Nanobody variants against urease subunit gamma

The nanobody covers a largely helical surface of urease subunit gamma, where charged side chains lie among nonpolar ones, and extends onto the adjoining loops. It meets this surface with CDR2, CDR3 and part of its framework. Every structure and outcome described here is a computational prediction, and none has been tested in the laboratory.

Target sequence: MHLTVREEERIQLWAAAEMARRRLEKGVKLNYPEAIAVISDEILERAREGVIPMLTDMMEYGATILKREHVMVGVPDMLTILQVEALFPDGTKLVTVMNPIRD

Starting nanobody: EVQLVESGGGLVQPGGSLTLSCAASGSTSSIRNVAWYRQAPGKKRELVAGIYSEGSTYYMDSVKGRFTISRDNAKNSVYLQMNSLRAEDTAVYYCAAGNSRFPHRYNYWGQGTLVTVSS

Modelled complex:
């Protein structure tokens, strides 16, 4: 069975996010790419599950996933915008989160 | 093991208020984050609001300014104050709790309490 390029990228993102979440559970602060992976994976999964069905709610949710204490110094200032295309119950939408790591 | 029990649901007129409670029992010292979800008939369960282990809160845009989540660690309870209720707030409300350092991982769910907003 062959996966599409998009399906392969999704699996790689999930794996990166899962590794990052395990590090966070051990008290290890996340670096820049780890933070992106976790936030992106969360948005994609919550949209797919339909538990946050509205785009405006998802944009708010995206800023609640990681706090400054979860990431290495400087990461919040490096991550000024995050965009991910997510499948919602009513179709695919672009989720844009400004400054996703705020406190 | 943790058990969560919601209470406080009922019938209320539009514009009215209710306070929901979520009481935790069992190994409650491990609980870090708590959230409220709701499920309207024929719809999927959706996130409403949450509270982090250190006490800061967040709200979905649909309830911001009308709902307030709070926590009483001494009573192992979380509350959802719902004001200015609307017909679209009619749903079964569930509390969820997690013991993970990751904020949005929930291991425990209550059975729900019904809120009906009707004239």
């Amino acid at each position: 069975m062959h996966l599409t390029v998009r399906e392969e990228e999704r699996i790689q993102l999930w794996a990166a996010a899962e590794m990052a979440r395990r590090r966070l559970e051990k008290g290890v602060k996340l670096n820049y790419p780890e933070a992106i992976a976790v936030i992106s994976d969360e948005i994609l999964e919550r949209a797919r599950e339909g538990v946050i069905p509205m785009l405006t709610d998802m944009m708010e949710y995206g800023a609640t996933i990681l706090k400054r204490e979860h990431v290495m110094v400087g990461v919040p200032d490096m991550l000024t915008i995050l965009q991910v295309e997510a499948l919602f119950p009513d179709g695919t939408k672009l989720v844009t989160v400004m400054n996703p790591i705020r406190d | 093991e943790v058990q969560l029990v919601e209470s406080g649901g009922g019938l209320v007129q539009p514009g009215g208020s209710l306070t929901l409670s979520c009481a935790a029992s069992g190994s409650t010292s491990s609980i870090r984050n708590v959230a409220w979800y709701r499920q309207a008939p024929g719809k999927k369960r959706e996130l409403v609001a949450g509270i982090y282990s250190e006490g800061s809160t967040y709200y979905m845009d649909s309830v911001k300014g009308r709902f307030t989540i709070s926590r009483d660690n001494a009573k192992n309870s979380v509350y959802l104050q719902m004001n200015s209720l609307r017909a679209e707030d009619t749903a079964v409300y569930y509390c969820a709790a997690g013991n993970s350092r990751f904020p949005h991982r929930y291991n425990y769910w209550g059975q729900g309490t019904l809120v009906t907003v009707s004239s």

Residues are numbered sequentially along each chain, without an antibody numbering scheme. In the starting model, binder Y52 and Y58 rest against target T64, and binder E54 forms a salt bridge with target K67. From CDR3, F102 lies among target R21, L24, V38, E42 and I65, while binder S100 and R101 hydrogen-bond to target E25. Each trial makes a substitution in the binder and is compared with the parent sequence, meaning the best design up to that point.

In trial 1, E54W is expected to reduce affinity. This CDR2 position gives up its salt bridge with target K67, and the nanobody adopts a different pose, with the tryptophan against target R21, L24, V38 and H70. The new packing apparently does not make up for the arrangement it replaces.

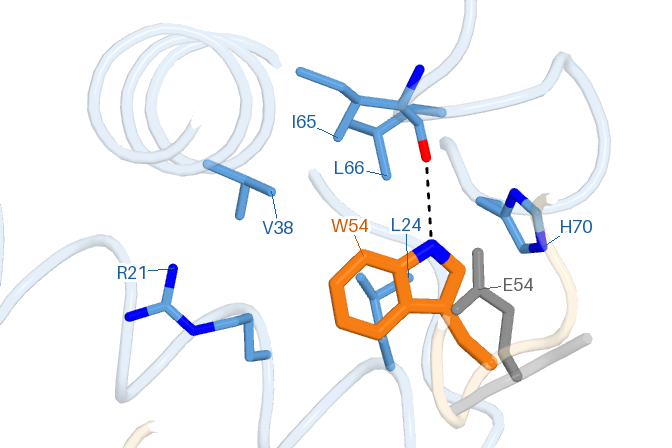
E54W, with the old binder laid onto the new pose, shows the old side chain in gray, the new in orange, and target residues including R21, L24, V38 and H70 in blue. These views use one predicted model apiece and draw its polar contacts as dashes; the discussion ignores those that don't recur across predictions.

Trial 2, E54Y, leaves computed binding about the same. The salt bridge is lost again, but the pose shifts so that the tyrosine meets target L24 and H70, and binder R32 pairs with target E18 and E25. These gains may offset the loss. The starting design remains the parent sequence.

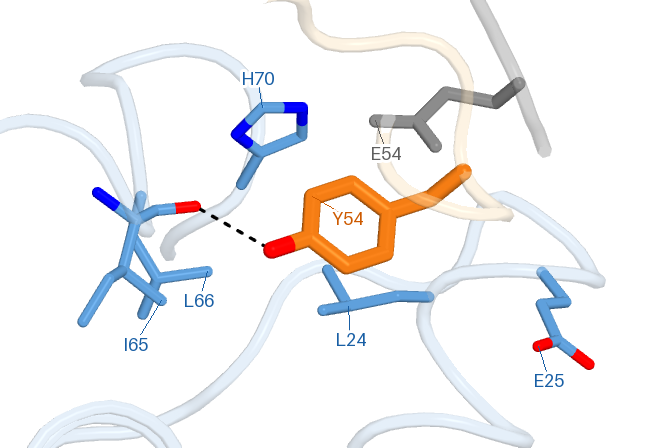
E54Y is shown near target L24, I65 and H70, with the old binder laid onto the new pose.

With Y58L in trial 3, computed binding goes up. The CDR2 tyrosine touches only target T64, whereas leucine lies against target E60, Y61 and T64, suggesting that a compact nonpolar side chain fits this helix better. Nearby, binder D61 gains a hydrogen bond to target T56, although binder Y52 and S56 lose their hydrogen bonds to the target. Y58L is carried forward.

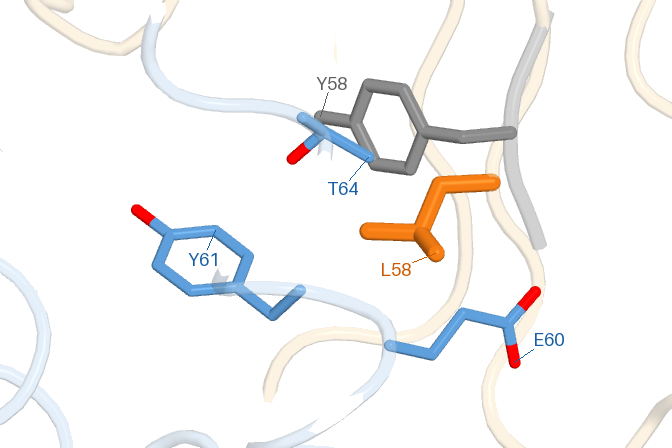
Y58L is shown beside target E60, Y61 and T64.

Trial 4, L58R, makes the nanobody far less likely to bind, by the model. No reliable pose emerges, so the arginine's contacts are unknown. A long, charged side chain probably cannot reproduce the leucine's fit against the helix, even with the acidic target E60 nearby.

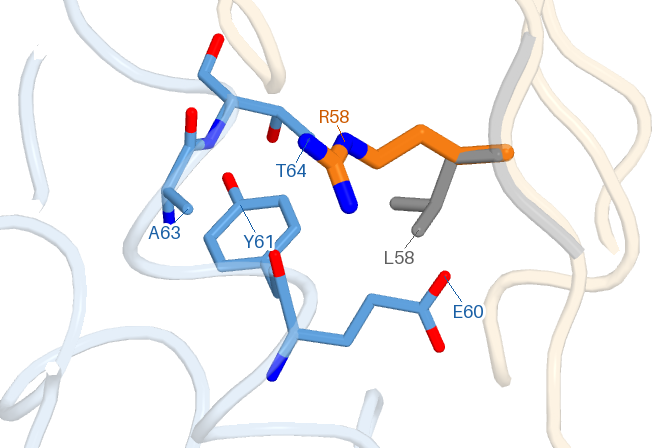
L58R is laid onto the earlier design's pose, near target E60, Y61 and T64.

Computed binding drops sharply with F102D in trial 5. In the parent sequence, this CDR3 ring sits among target R21, V38, E42, I65 and L66; with aspartate, the complex cannot be placed with confidence. A likely cause is the loss of nonpolar packing, perhaps made worse by a negative charge near target E42.

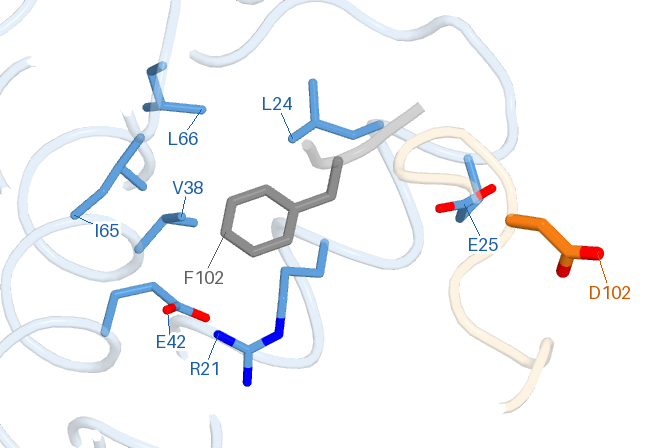
F102D is laid onto the earlier design's pose, among target R21, L24, V38, E42 and I65.

S100R, in trial 6, is expected to lower affinity. The CDR3 serine hydrogen-bonds to target E25, but arginine finds no lasting partner, and neighboring binder R101 loses its contacts with target G27 and H70. An opposite charge near a glutamate does not guarantee a salt bridge.

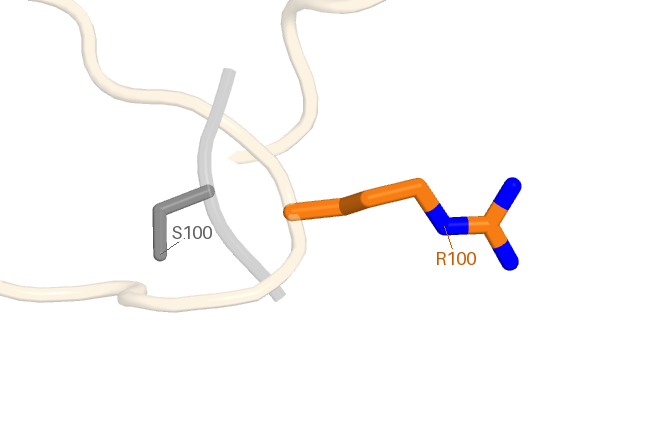
S100R is shown with the old binder laid onto the new pose and no target residue close enough to draw.

Trial 7 makes E54Y in the parent sequence that now carries L58, and computed binding goes down. The salt bridge with target K67 disappears, and this time the tyrosine makes no steady contact in return. The contrast with trial 2 suggests that losing the glutamate is tolerable only when other contacts compensate well enough.

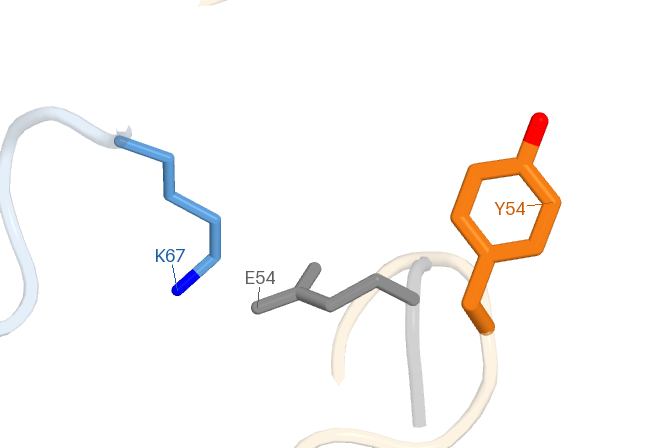
E54Y is shown beside target K67.

By the model, R105Y in trial 8 leaves the nanobody less likely to bind. The CDR3 arginine forms a salt bridge with target E18 and rests against target R21 despite their like charges. Tyrosine keeps neither contact, and relief from the repulsion appears not to repay that loss.

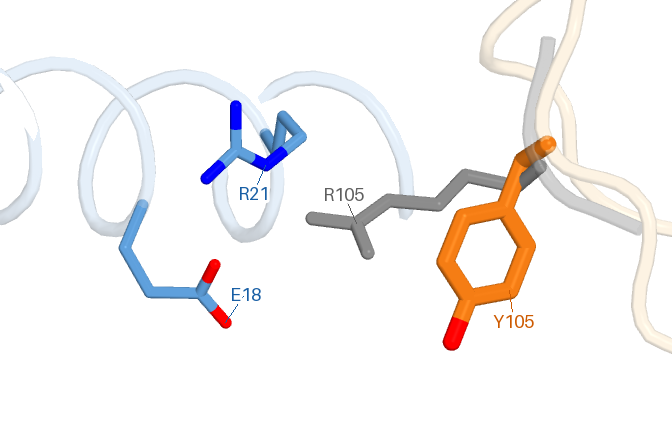
R105Y is shown with target E18 and R21.

Trial 9, Y52T, has little effect on predicted affinity. Threonine loses the tyrosine's contact with target T64, and some packing elsewhere lapses, while binder R105 gains a salt bridge with target E42. The aromatic ring at this CDR2 position seems dispensable, but the substitution is not kept.

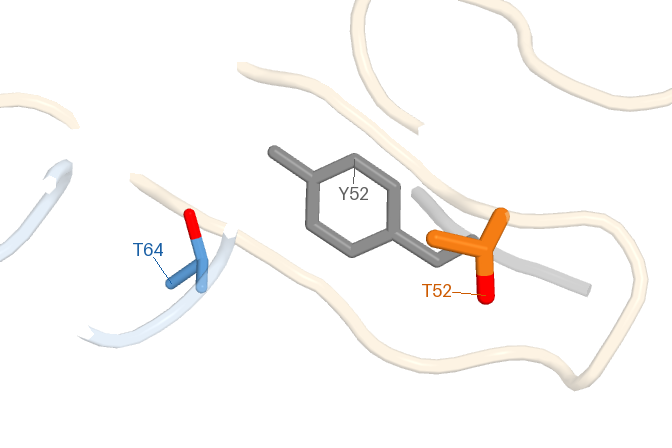
Y52T is shown next to target T64.

In trial 10, L58T is expected to reduce affinity greatly. The model no longer settles on a dependable pose. Threonine is shorter and more polar than leucine and probably cannot cover the surface formed by target E60, Y61 and T64. Together with the tyrosine and arginine results, this points to a need for both suitable size and nonpolar character.

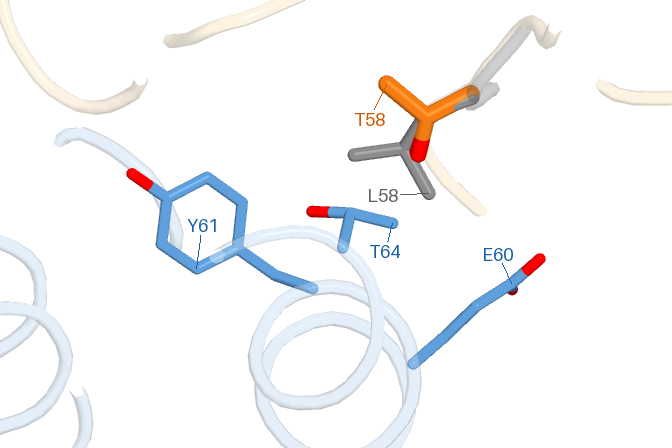
L58T is laid onto the earlier design's pose, beside target E60, Y61 and T64.

Y52D, in trial 11, is expected to enhance affinity. Aspartate trades the ring's contact with target T64 for a salt bridge with target K67, the lysine that binder E54 also engages. That pairing plausibly outweighs the accompanying costs, as binder E54 now lies near the like-charged target E69 and binder L47 loses contact with target Y61. Y52D joins Y58L in the parent sequence.

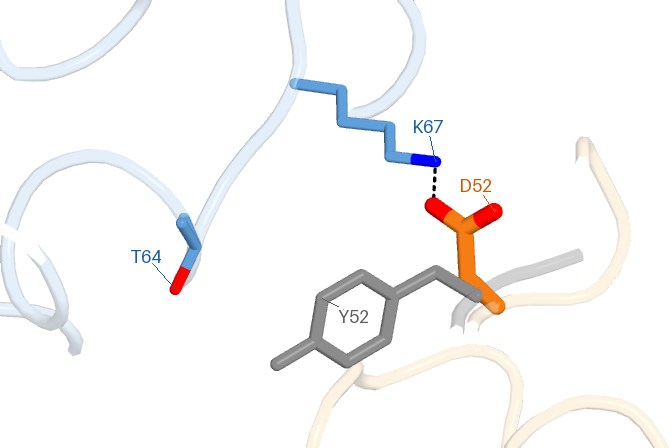
Y52D is shown with target T64 and K67.

Computed binding holds roughly steady with F102Y in trial 12. The ring still lies against target R21, V38 and E42, and the tyrosine adds a hydrogen bond to that glutamate, but contacts with target L24, I65 and L66 fall away. The polar gain and nonpolar losses may cancel, and the parent sequence is unchanged.

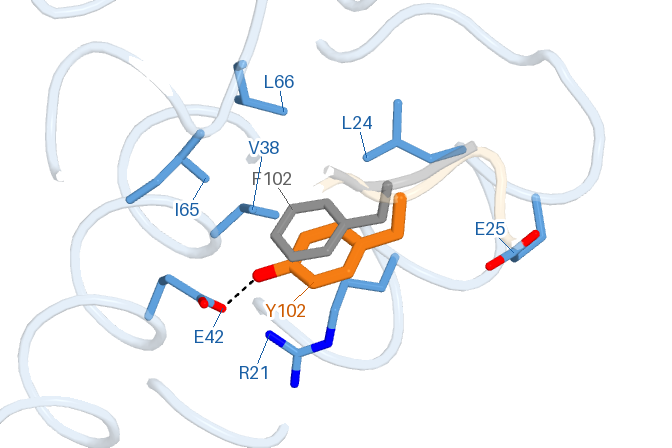
F102Y is shown among target R21, L24, V38, E42 and I65.

Trial 13, R105W, lowers computed binding. In this parent sequence, the arginine's only notable feature is its closeness to the like-charged target R21, and tryptophan replaces that with packing against the same residue. The contacts do not explain the decline.

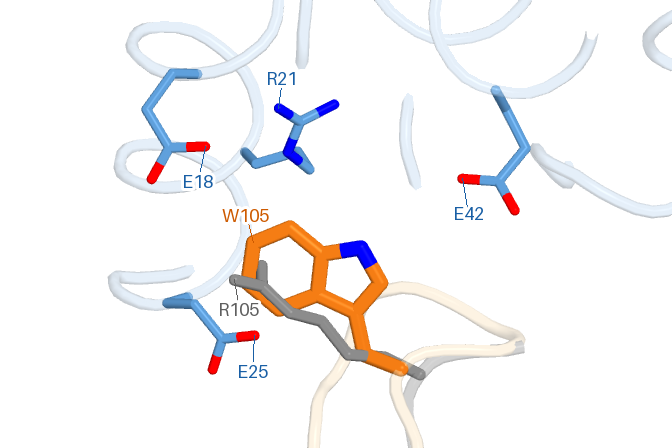
R105W is shown near target E18, R21, E25 and E42.

With F102G in trial 14, the nanobody is much less likely to bind, by the model. Glycine removes the side chain that touches target R21, L24, V38, E42, I65 and L66, and no trustworthy pose remains. As with aspartate, lost nonpolar packing is the probable cause, and a more flexible loop may contribute.

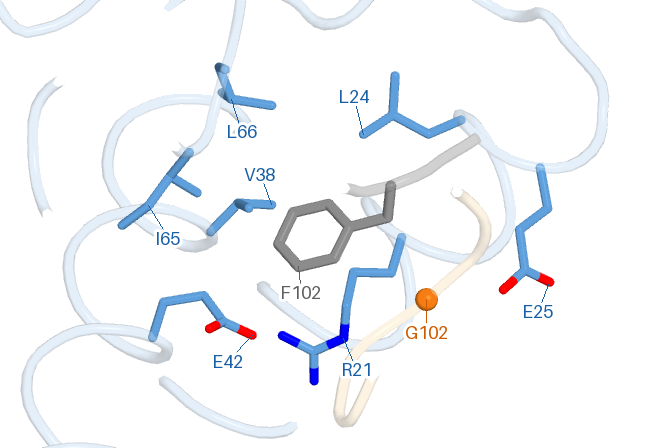
F102G is laid onto the earlier design's pose, near target R21, L24, V38, I65 and L66.

F102I, in trial 15, raises computed binding. Isoleucine rests against target R21, L24 and E25 and gives up the ring's contacts with target V38, E42, I65 and L66, while binder L47 regains target Y61. A smaller, branched hydrophobic side chain may let the interface seat more comfortably, though the contacts alone do not establish this. F102I is carried forward with Y52D+Y58L.

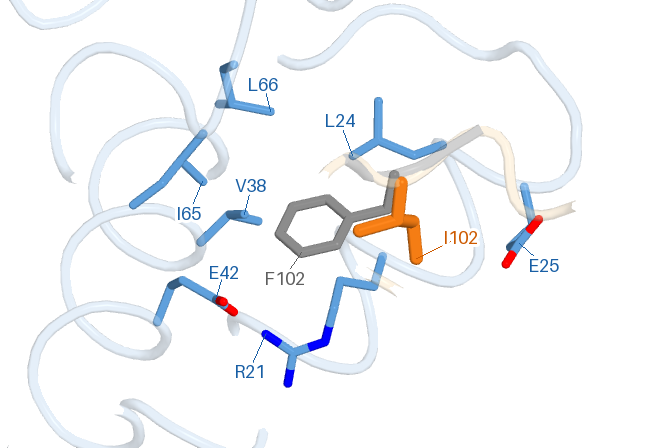
F102I is shown with target R21, L24, E25, V38 and E42.

Trial 16, S100K, leaves expected affinity essentially unchanged and is not kept. Lysine lies against target E25 in place of the serine's hydrogen bond, while binder I102 loses its contact with that glutamate. Staying in touch with target E25 may be why lysine is tolerated where arginine is not, although the two are tested in different parent sequences.

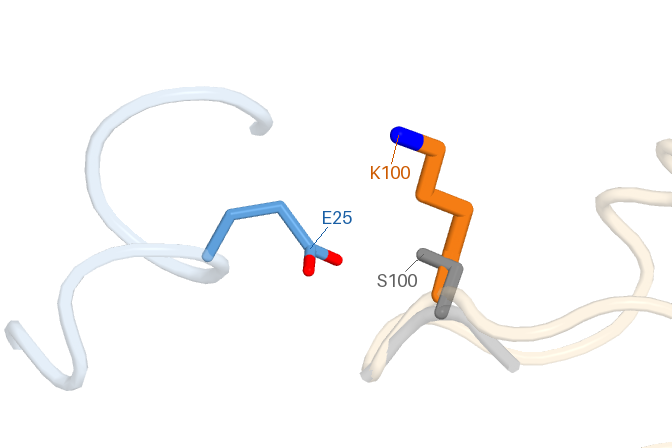
S100K is shown beside target E25.

After N99E in trial 17, the nanobody is about as likely to bind as before, by the model. Neither asparagine nor glutamate makes a persistent target contact from this CDR3 position, which fits the neutral result. The parent sequence keeps N99.

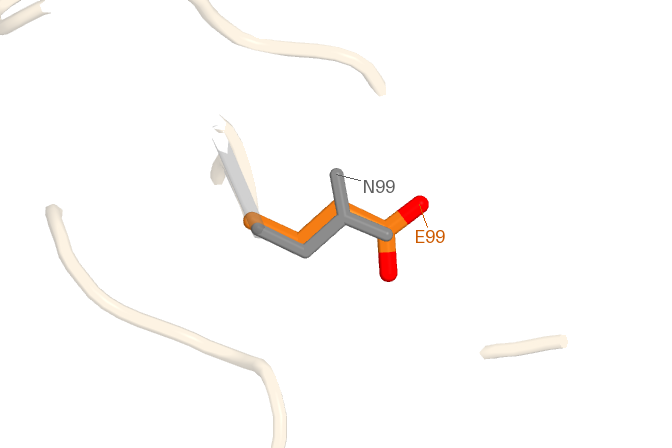
N99E is shown with no target residue near enough to draw.

In trial 18, P103T makes little difference to computed binding. The CDR3 proline packs against target I65 and H70, whereas threonine hydrogen-bonds to the backbone of target T64 and I65. Binder H104 loses its own bond to the target T64 backbone, and other contacts rearrange in what looks like an even exchange. The proline stays.

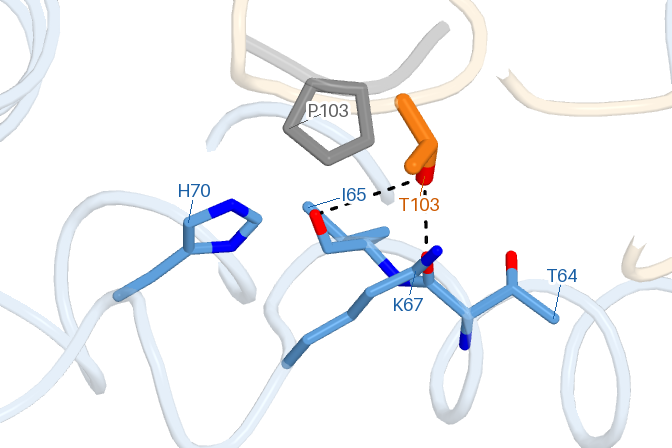
P103T is shown with target T64, I65, K67 and H70.

I102W, in trial 19, is expected to reduce affinity severely. Tryptophan keeps contact with target R21 and L24, loses target E25, reaches target V38 and L66, and hydrogen-bonds to the target R21 backbone. These contacts do not account for so large a drop, but the indole may be too bulky to sit there without strain.

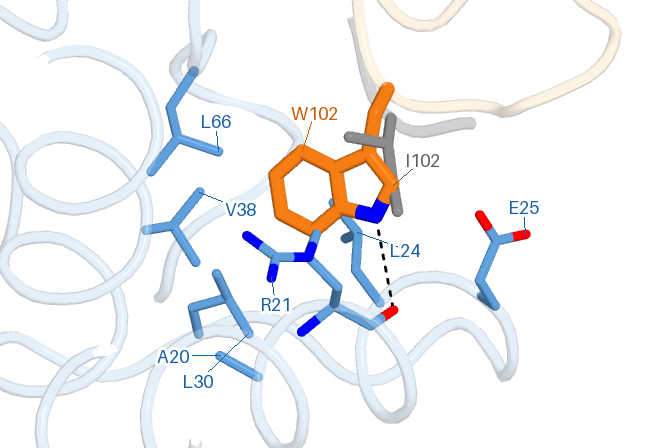
I102W is shown among target R21, L24, E25, V38 and L66.

The best design overall is Y52D+Y58L+F102I. By the model it is far more likely to bind than the starting nanobody, and its interface is predicted with confidence.

Final sequence: EVQLVESGGGLVQPGGSLTLSCAASGSTSSIRNVAWYRQAPGKKRELVAGIDSEGSTLYMDSVKGRFTISRDNAKNSVYLQMNSLRAEDTAVYYCAAGNSRIPHRYNYWGQGTLVTVSS

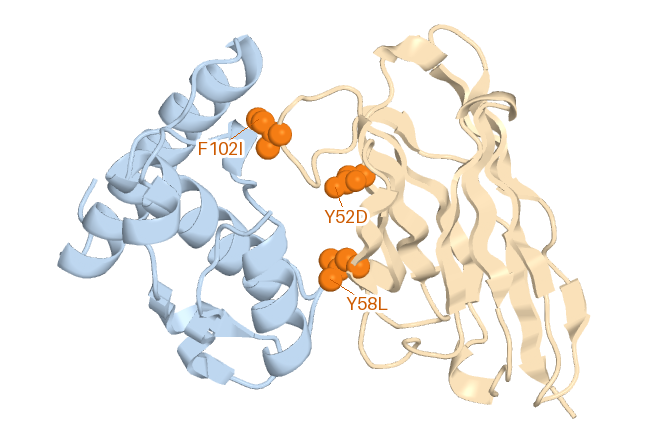
The whole final complex is shown with the target in pale blue, the binder in pale orange, and the side chains that differ from the start as orange spheres.

The predictions favor medium-sized hydrophobic side chains at binder positions 58 and 102, the most sensitive of those tested. Leucine at 58 suits the helix bearing target E60 and Y61. Isoleucine at 102 suits the patch around target R21, L24 and E25, with phenylalanine and tyrosine as less favored alternatives. Acidic residues are preferred at binder 52 and 54, where both pair with target K67. Binder 100 does best with a side chain that stays in contact with target E25, such as serine or lysine, while positions 99 and 103 tolerate the replacements tried.

The modelled interface also relies on residues that these trials leave untested. Binder H104 hydrogen-bonds to target T64, and binder R101 to the backbone of target E25. In the framework, L47 pairs its backbone with target V51, M60 and D61 lie against target D57, and K64 forms a salt bridge with target E60.

The predictions weigh most heavily against arginine or threonine at binder 58 and against aspartate, glycine or tryptophan at 102. They also disfavor arginine at 100 and tyrosine or tryptophan at 105, and they give no reason to exchange the glutamate at 54 for an aromatic ring.